Researcher: The antibody Fv covers a helical patch and neighbouring loops on a bacterial Nudix hydrolase domain-containing protein.

Target: MAEVKLFVATKAFIEHEGKVLILRESKKYADGANSGRYDVPGGRVNPGERFDASLLREITEETGLTVTIGTPFFVNEWRPVVRGEQWQVVGVFFKCTADSNMVALSADHDTHEWIDPKEYKTYNLIENLTPAFEKYMETKD

Starting design: VH: EVKLVESGGGLVQPGGSLKLSCAASGIEIEENHMSWVRQTPEKRLEWVAYIFAKSNKKYYPDTVKGRFTISRDNAKNSLYLQMSSLRSEDTAMYYCARLDTKHGYEDRTAVWGAGTTVTVSS VL: DIQMTQSPSSLSASLGGKVTITCKASQDVIELVAWYQHKPGKGPRLLIQYASVLEPDIPSRFTGSGSGRDYSFSISNLEPEDIAIYYCLQELQGKTFGGGTQLEIK

In silico complex, binder last:
């Protein structure tokens, strides 16, 4: 029986002037299944690391933005296969506020957009992000 | 085994230039955020240059901004620090380092070289 | 820039004893603090990450703690091999080392 690896991830809906930041995964460095799809900033929490420190560091690395972490608004999980291994990822989604919209991407992402969150369905999002946007729209209104 | 080996240090006059090199083995320079850190004669450690993984994005503290340039050569798996307009306060042991222990999908430990000495004096 | 004020700058202690070194950050660094040991002729050695998490192969007599702006690092049961300079490092915004603490064994 294959062993499932369990992780916690934190993800940010970064808000600036009524828009939310989404990032498109680069085809050059993507692990396949999500290549060319939009995600939000975030990543796995390391053992021993505070979850909020992890989220701030990931945001800085992926976007160069400085943010304030706000309310956690959604929790979900997904089961990706990563490098032949079955993962279980529990994701916690936070509202975050940026003081600037000046994004500097790493090579893991090839573009970014500041979107009107009402229009999220027009973008090719990774699957775990659609329920997060649905919940975000409930808490926004 | 992960190894970082610095070279290119030496004696240089004020106002001069020097290029430090760091050869890496056991890690890929392209895949890691990389730093140069110096230890002054007063035993202070100062972070002086940073280059982001998979990117040419770079950061410098104000003390060296405009005078120091970090770069990498992925084909040679090497990191460089070009120093110009050198001052006596730049005298230090210079270390090549990977200080960031996480980068998304992979755990990484901190790695330092043994350092190369730069002396700036007339 | 975030400043790290490390105290004391030097200290002397007996074999088998305990020492404590502190770092105060100029702002909350949310436990993004590392502790390093540096001996002549070698690169610095990472001992502790995230304020309190020991690196692999580091003896449990090394400990770290703290939150907010205030962090401390202790070595118990001192051994001769512990003679070194110790540094804190904040990693929240850029990288700023404390001024260092020279440990001597008397």
């Amino acid at each position: 029986m294959a062993e499932v690896k369990l992780f916690v991830a934190t993800k940010a809906f970064i808000e600036h002037e009524g828009k939310v930041l989404i990032l498109r995964e680069s085809k050059k460095y993507a692990d396949g299944a999500n290549s060319g799809r939009y995600d939000v900033p975030g990543g796995r929490v390391n053992p021993g690391e505070r979850f909020d420190a992890s989220l701030l560091r990931e945001i800085t690395e992926e976007t160069g933005l400085t943010v304030t972490i706000g309310t956690p608004f959604f929790v979900n999980e997904w089961r990706p296969v990563v490098r032949g291994e079955q993962w279980q990822v529990v994701g916690v989604f936070f509202k975050c506020t940026a003081d600037s919209n000046m994004v500097a991407l790493s090579a893991d992402h090839d573009t970014h957009e500041w979107i009107d969150p009402k229009e999220y369905k027009t973008y090719n999002l990774i699957e775990n992000l659609t329920p997060a946007f649905e919940k975000y729209m409930e808490t926004k209104d | 085994e992960v190894k970082l080996v610095e070279s290119g240090g030496g004696l240089v006059q004020p106002g001069g230039s020097l290029k430090l090199s760091c050869a890496a083995s056991g890690i890929e320079i392209e895949e890691n955020h990389m730093s140069w850190v110096r230890q002054t004669p007063e035993k202070r450690l100062e972070w002086v240059a940073y280059i982001f993984a998979k990117s040419n994005k770079k950061y410098y503290p104000d003390t060296v901004k405009g005078r120091f340039t970090i770069s990498r050569d992925n084909a040679k798996n090497s990191l460089y620090l070009q120093m110009s307009s050198l001052r006596s306060e730049d005298t230090a042991m210079y270390y090549c380092a990977r200080l960031d222990t996480k980068h998304g999908y992979e755990d990484r430990t901190a790695v330092w070289g043994a350092g190369t000495t730069v002396t700036v004096s007339s | 820039d975030i400043q790290m004020t490390q105290s004391p700058s030097s200290l002397s202690a007996s074999l088998g004893g305990k020492v404590t070194i502190t770092c105060k950050a100029s702002q909350d660094v949310i436990e993004l603090v590392a502790w390093y040991q540096h001996k002549p002729g070698k690169g610095p050695r990472l001992l502790i990450q995230y304020a309190s998490v020991l690196e692999p192969d580091i003896p449990s007599r090394f400990t770290g703690s703290g939150s907010g702006r205030d962090y401390s690092f202790s070595i118990s049961n001192l051994e001769p091999e512990d003679i070194a300079i110790y540094y804190c490092l904040q990693e929240l915004q850029g990288k700023t080392f404390g001024g260092g603490t020279q440990l001597e064994i008397k």

Numbering is sequential along each chain. What are we judging by?

Modeller: All structures and outcomes here are computed, not measured.

Researcher: Heavy H33 in CDR-H1 rests on target E61, and heavy Y105 in CDR-H3 on target W87. Do H33→R and Y105→F together weaken the interaction?

Modeller: Yes, it is predicted to weaken greatly, with no reliable pose. Arginine's length or the missing hydroxyl could be responsible.

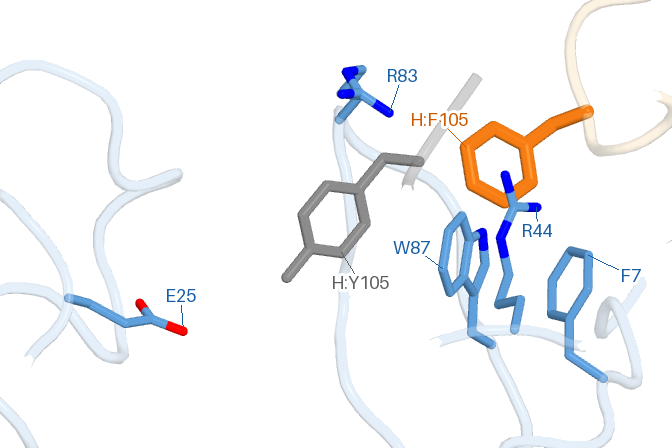
Heavy Y105→F overlaid near target R83 and W87, with the old side chain gray, the new orange and target residues blue. In every panel, a dashed line is a polar contact in that particular model; the text follows the consensus of the predictions, so the two can differ.

Researcher: Light Y50 in CDR-L2 lies against target G48 and E49. Can the Y50→K variant out-bind the working design?

Modeller: No, it falls far short in the prediction, and its placement is uncertain. Despite the nearby glutamate, this loop probably suits a flat ring better than a flexible positive chain.

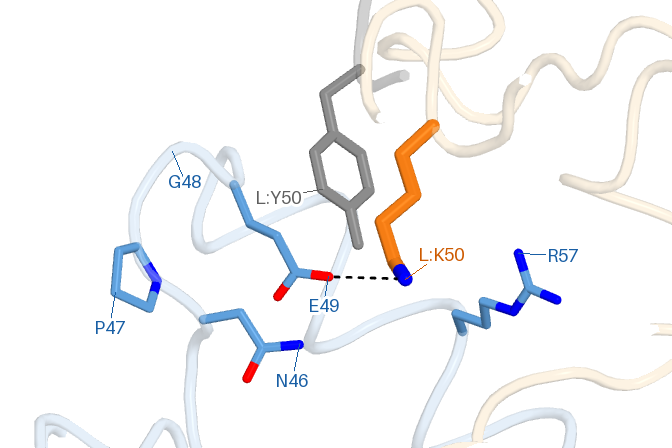
Light Y50→K with target N46, G48 and E49.

Researcher: Heavy K57 in CDR-H2 hydrogen-bonds to target A104's backbone, and light I30 in CDR-L1 packs against target R50 and A53. Do K57→F and I30→Q reduce affinity?

Modeller: Yes, predicted affinity drops sharply, and no dependable pose emerges. Phenylalanine cannot donate that bond and glutamine makes a hydrophobic contact polar, so either may be at fault.

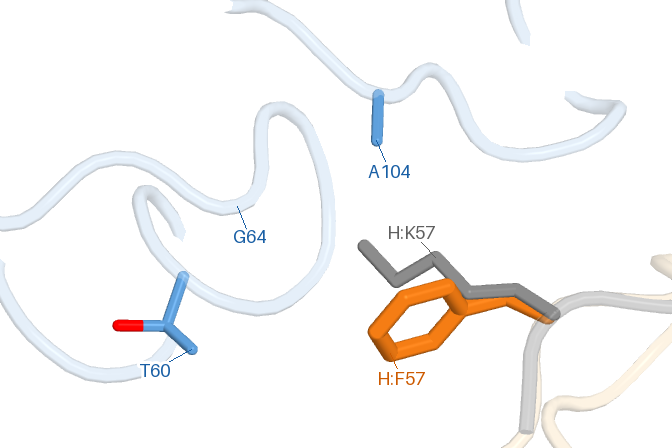
Heavy K57→F overlaid near target T60, G64 and A104.

Researcher: Heavy K102 in CDR-H3 only grazes target N46 and E61. Is K102→L harmful or helpful?

Modeller: Harmful, apparently: modelled binding worsens and the pose becomes uncertain. Such faint contacts explain little, though these polar surroundings may disfavor leucine.

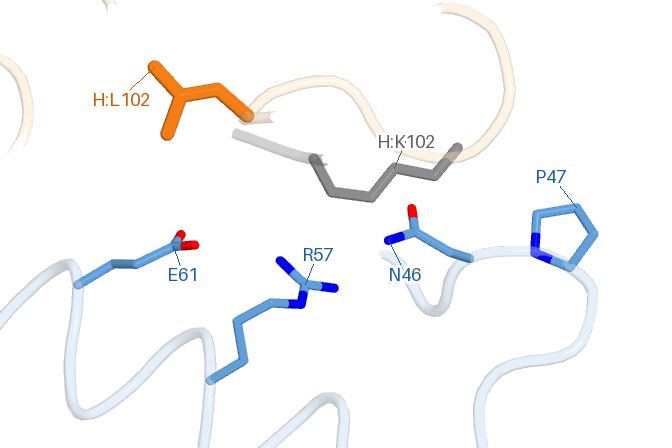
Heavy K102→L with target N46, R57 and E61.

Researcher: Heavy K54 in CDR-H2 touches target A107 and forms a salt bridge with D108. I'm worried K54→Y, paired with K102→R at that grazing heavy position, might wreck binding. Should I be?

Modeller: Yes, binding is predicted to worsen greatly, without a trustworthy pose. A bulky, uncharged ring may fit this loop poorly, but neither replacement is isolated. The starting sequence remains the working design.

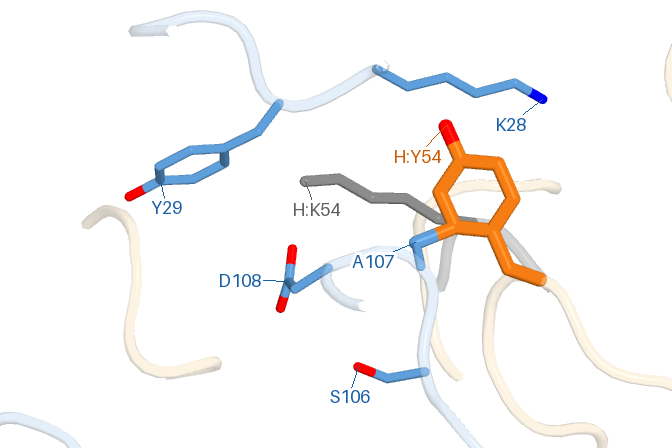
Heavy K54→Y with target Y29, A107 and D108.

Researcher: Heavy H103 in CDR-H3 just brushes target E61. Is H103→R neutral for binding?

Modeller: No, it's predicted to be beneficial, and it joins the working design. R103 packs against target P47, while heavy Y105 gains contact with target K5 and a hydrogen bond to L6's backbone. The longer side chain may seat the whole loop better, even though heavy K102 now sits near the like-charged target R44.

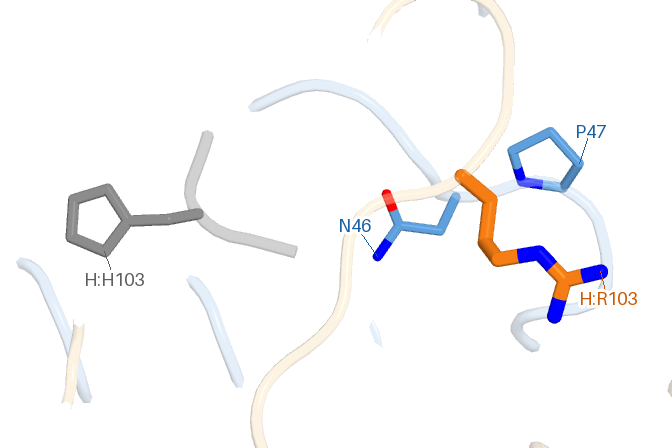
Heavy H103→R overlaid near target N46 and P47.

Researcher: Heavy K54 now contacts target Y29 and D108, and light L32 in CDR-L1 sits on target A53. Do K54→T and L32→I weaken the interaction?

Modeller: No, the modelled interaction is essentially unaffected, and neither is kept. I32 still meets A53, and T54 hydrogen-bonds to target A107's backbone. The pose shifts, and heavy R103 leaves target P47 to pair with D108, perhaps compensating for the lost lysine.

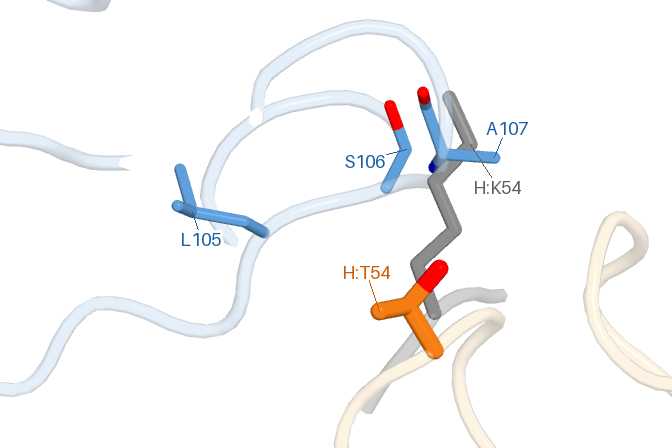
Heavy K54→T overlaid near target L105, S106 and A107.

Researcher: Heavy Y105 lies against target K5 and F7 and bonds to L6's backbone. Can the Y105→L variant out-bind the working design?

Modeller: No, it is predicted to fall short, with no convincing pose. Leucine lacks both the aromatic face and the hydroxyl, which probably suit this exposed strand.

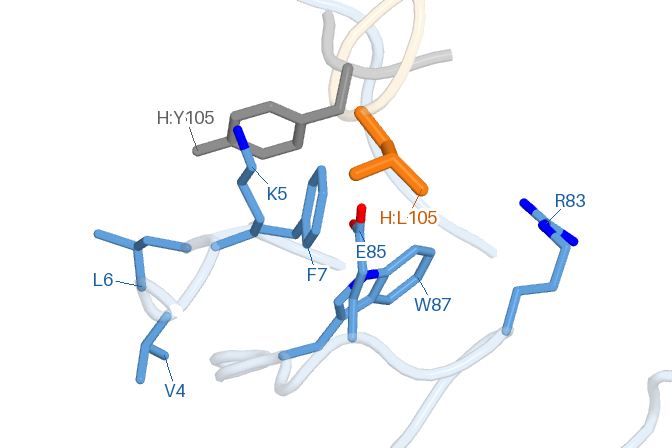
Heavy Y105→L with target K5, L6 and F7.

Researcher: Heavy G104 in CDR-H3 hardly reaches target P47. Does G104→R reduce affinity?

Modeller: No, predicted affinity seems steady, and glycine stays. In a shifted pose, R104 forms salt bridges with target E25, D39 and E62, but also approaches the positive K11. Contacts with target Y29 and P47 are lost, so the gains and losses may cancel.

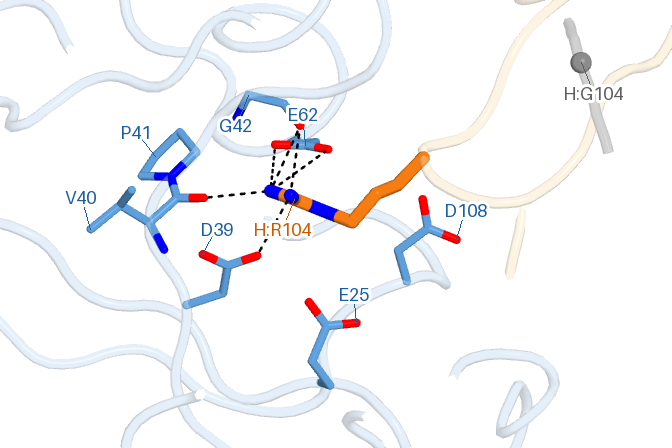
Heavy G104→R overlaid near target E25, D39 and E62.

Researcher: Light E31 in CDR-L1 packs against target R50 and forms a salt bridge with it. Is E31→V harmful or helpful?

Modeller: Very harmful, the prediction suggests, and no reliable pose remains. Short, uncharged valine cannot pair with arginine, so that salt bridge is probably an anchor.

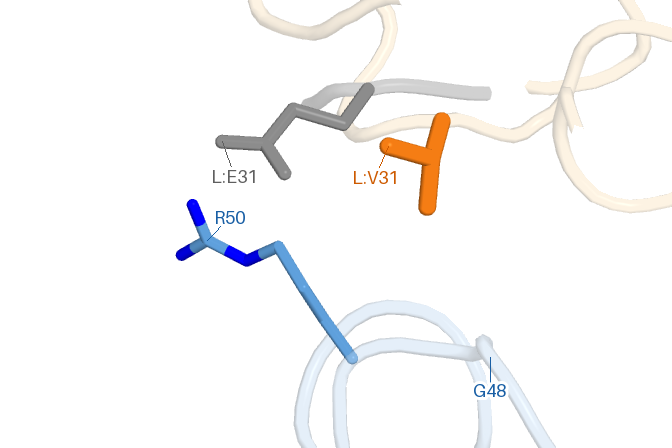
Light E31→V with target G48 and R50.

Researcher: Heavy K102 sits near target R44, and light L32 on target A53. Should I worry that K102→R with L32→M might wreck binding?

Modeller: No, the pair is predicted to enhance it, and both enter the working design. R102 still neighbours R44 and M32 still meets A53, so the contacts explain neither the gain nor which replacement supplies it. This does make K54→Y the likelier culprit in the earlier pairing with K102→R.

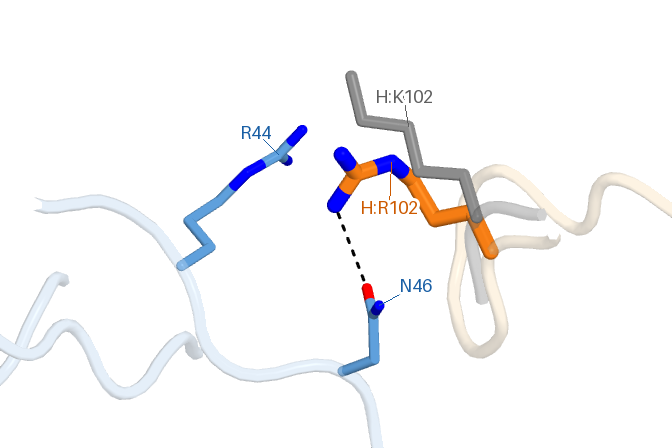
Heavy K102→R with target R44 and N46.

Researcher: In this updated design, heavy G104 still only skims target P47. Is G104→R neutral here?

Modeller: No, it's predicted to be detrimental. R104 finds no stable partner, and the pose shifts, again losing contacts with target Y29 and P47. Arginine seems to displace the binder in both settings, this time without compensating salt bridges.

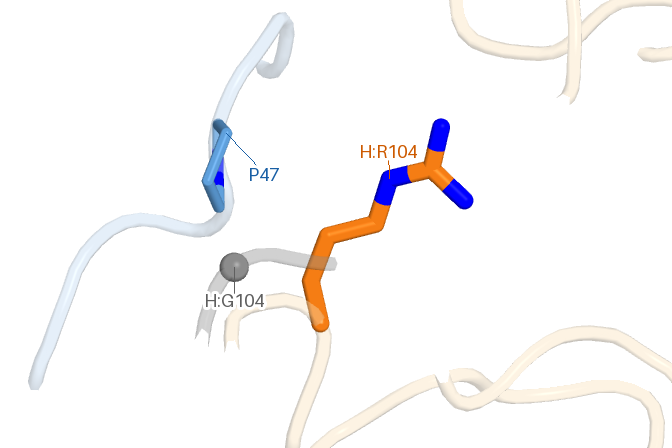
Heavy G104→R with target P47.

Researcher: Light I30 packs against target R50, D52 and A53. Does I30→L weaken the interaction?

Modeller: No, the modelled interaction tightens, and the working design takes L30. It touches the same residues, so the reason is unclear. Leucine's different branching may fit the start of this helix better.

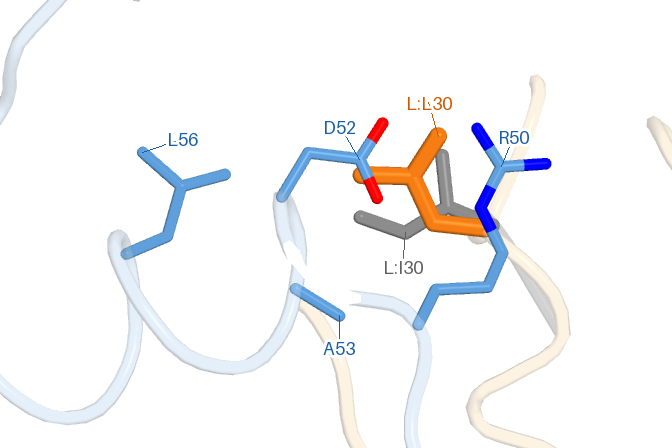
Light I30→L with target R50, D52, A53 and L56.

Researcher: Heavy F52 in CDR-H2 covers target T60 and E61, while heavy G104 lightly touches target P47. Can a variant with F52→N and G104→R out-bind the working design?

Modeller: No, it is predicted to fall far short. The pose shifts, N52 merely grazes target L105, and R104 engages target D39 and H109. Heavy H33 loses its bond to target E61, and heavy K54 its bonds to A107 and D108. Removing the ring from the helix plausibly adds to arginine's disruption, but their shares cannot be separated.

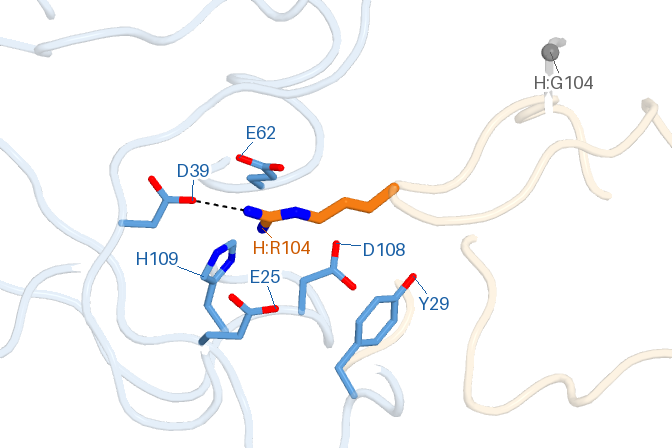
Heavy G104→R overlaid near target D39, D108 and H109.

Researcher: Heavy E31 in CDR-H1 has no consistent target contact. Does E31→D reduce affinity?

Modeller: No, computed affinity seems steady, and the replacement is not kept. D31 also finds no partner, which probably explains the tolerance, although heavy K57 stops packing against target A104.

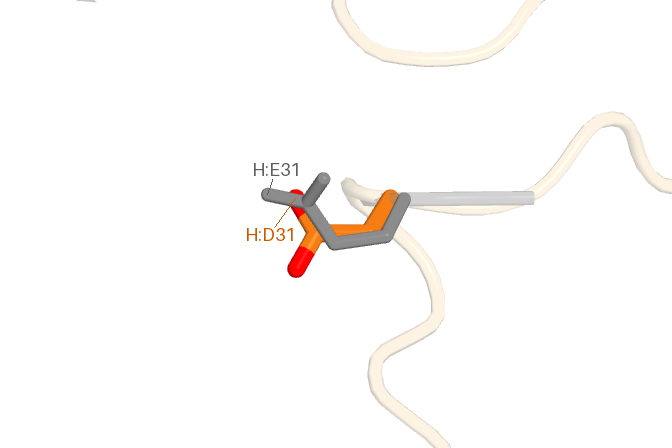
Heavy E31→D, with no target residue close enough to draw.

Researcher: Which design comes out best overall?

Modeller: The one carrying heavy K102→R and H103→R with light I30→L and L32→M. It is predicted to bind far better than the start, with a confidently modelled interface.

Final design: VH: EVKLVESGGGLVQPGGSLKLSCAASGIEIEENHMSWVRQTPEKRLEWVAYIFAKSNKKYYPDTVKGRFTISRDNAKNSLYLQMSSLRSEDTAMYYCARLDTRRGYEDRTAVWGAGTTVTVSS VL: DIQMTQSPSSLSASLGGKVTITCKASQDVLEMVAWYQHKPGKGPRLLIQYASVLEPDIPSRFTGSGSGRDYSFSISNLEPEDIAIYYCLQELQGKTFGGGTQLEIK

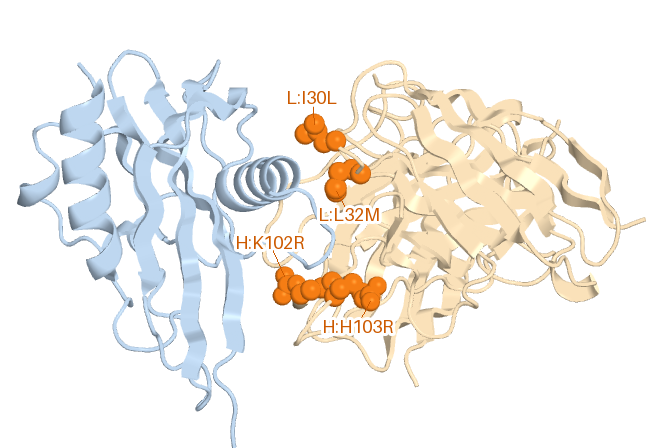
The final complex, with the target pale blue, the binder pale orange and side chains that differ from the start as orange spheres.

Researcher: So what does this target want from a binder?

Modeller: On the light chain, the predictions favor glutamate at 31 against target R50, flanked by hydrophobic L30 and M32 on target A53, and an aromatic Y50 over target N46, G48 and E49.

On the heavy chain, they favor R103 on target P47, Y105 along target K5 to F7, a small G104, and a long positive side chain at 102. Heavy H33 and F52 cover target E61, K54 pairs with D108 and K57 bonds to target backbone, though these positions change only in paired replacements, so their individual importance is less certain.

The predictions argue against valine at light 31, lysine at light 50 and leucine at heavy 102 or 105. They also discourage arginine at heavy 104, where new salt bridges bring no predicted gain and established contacts are lost.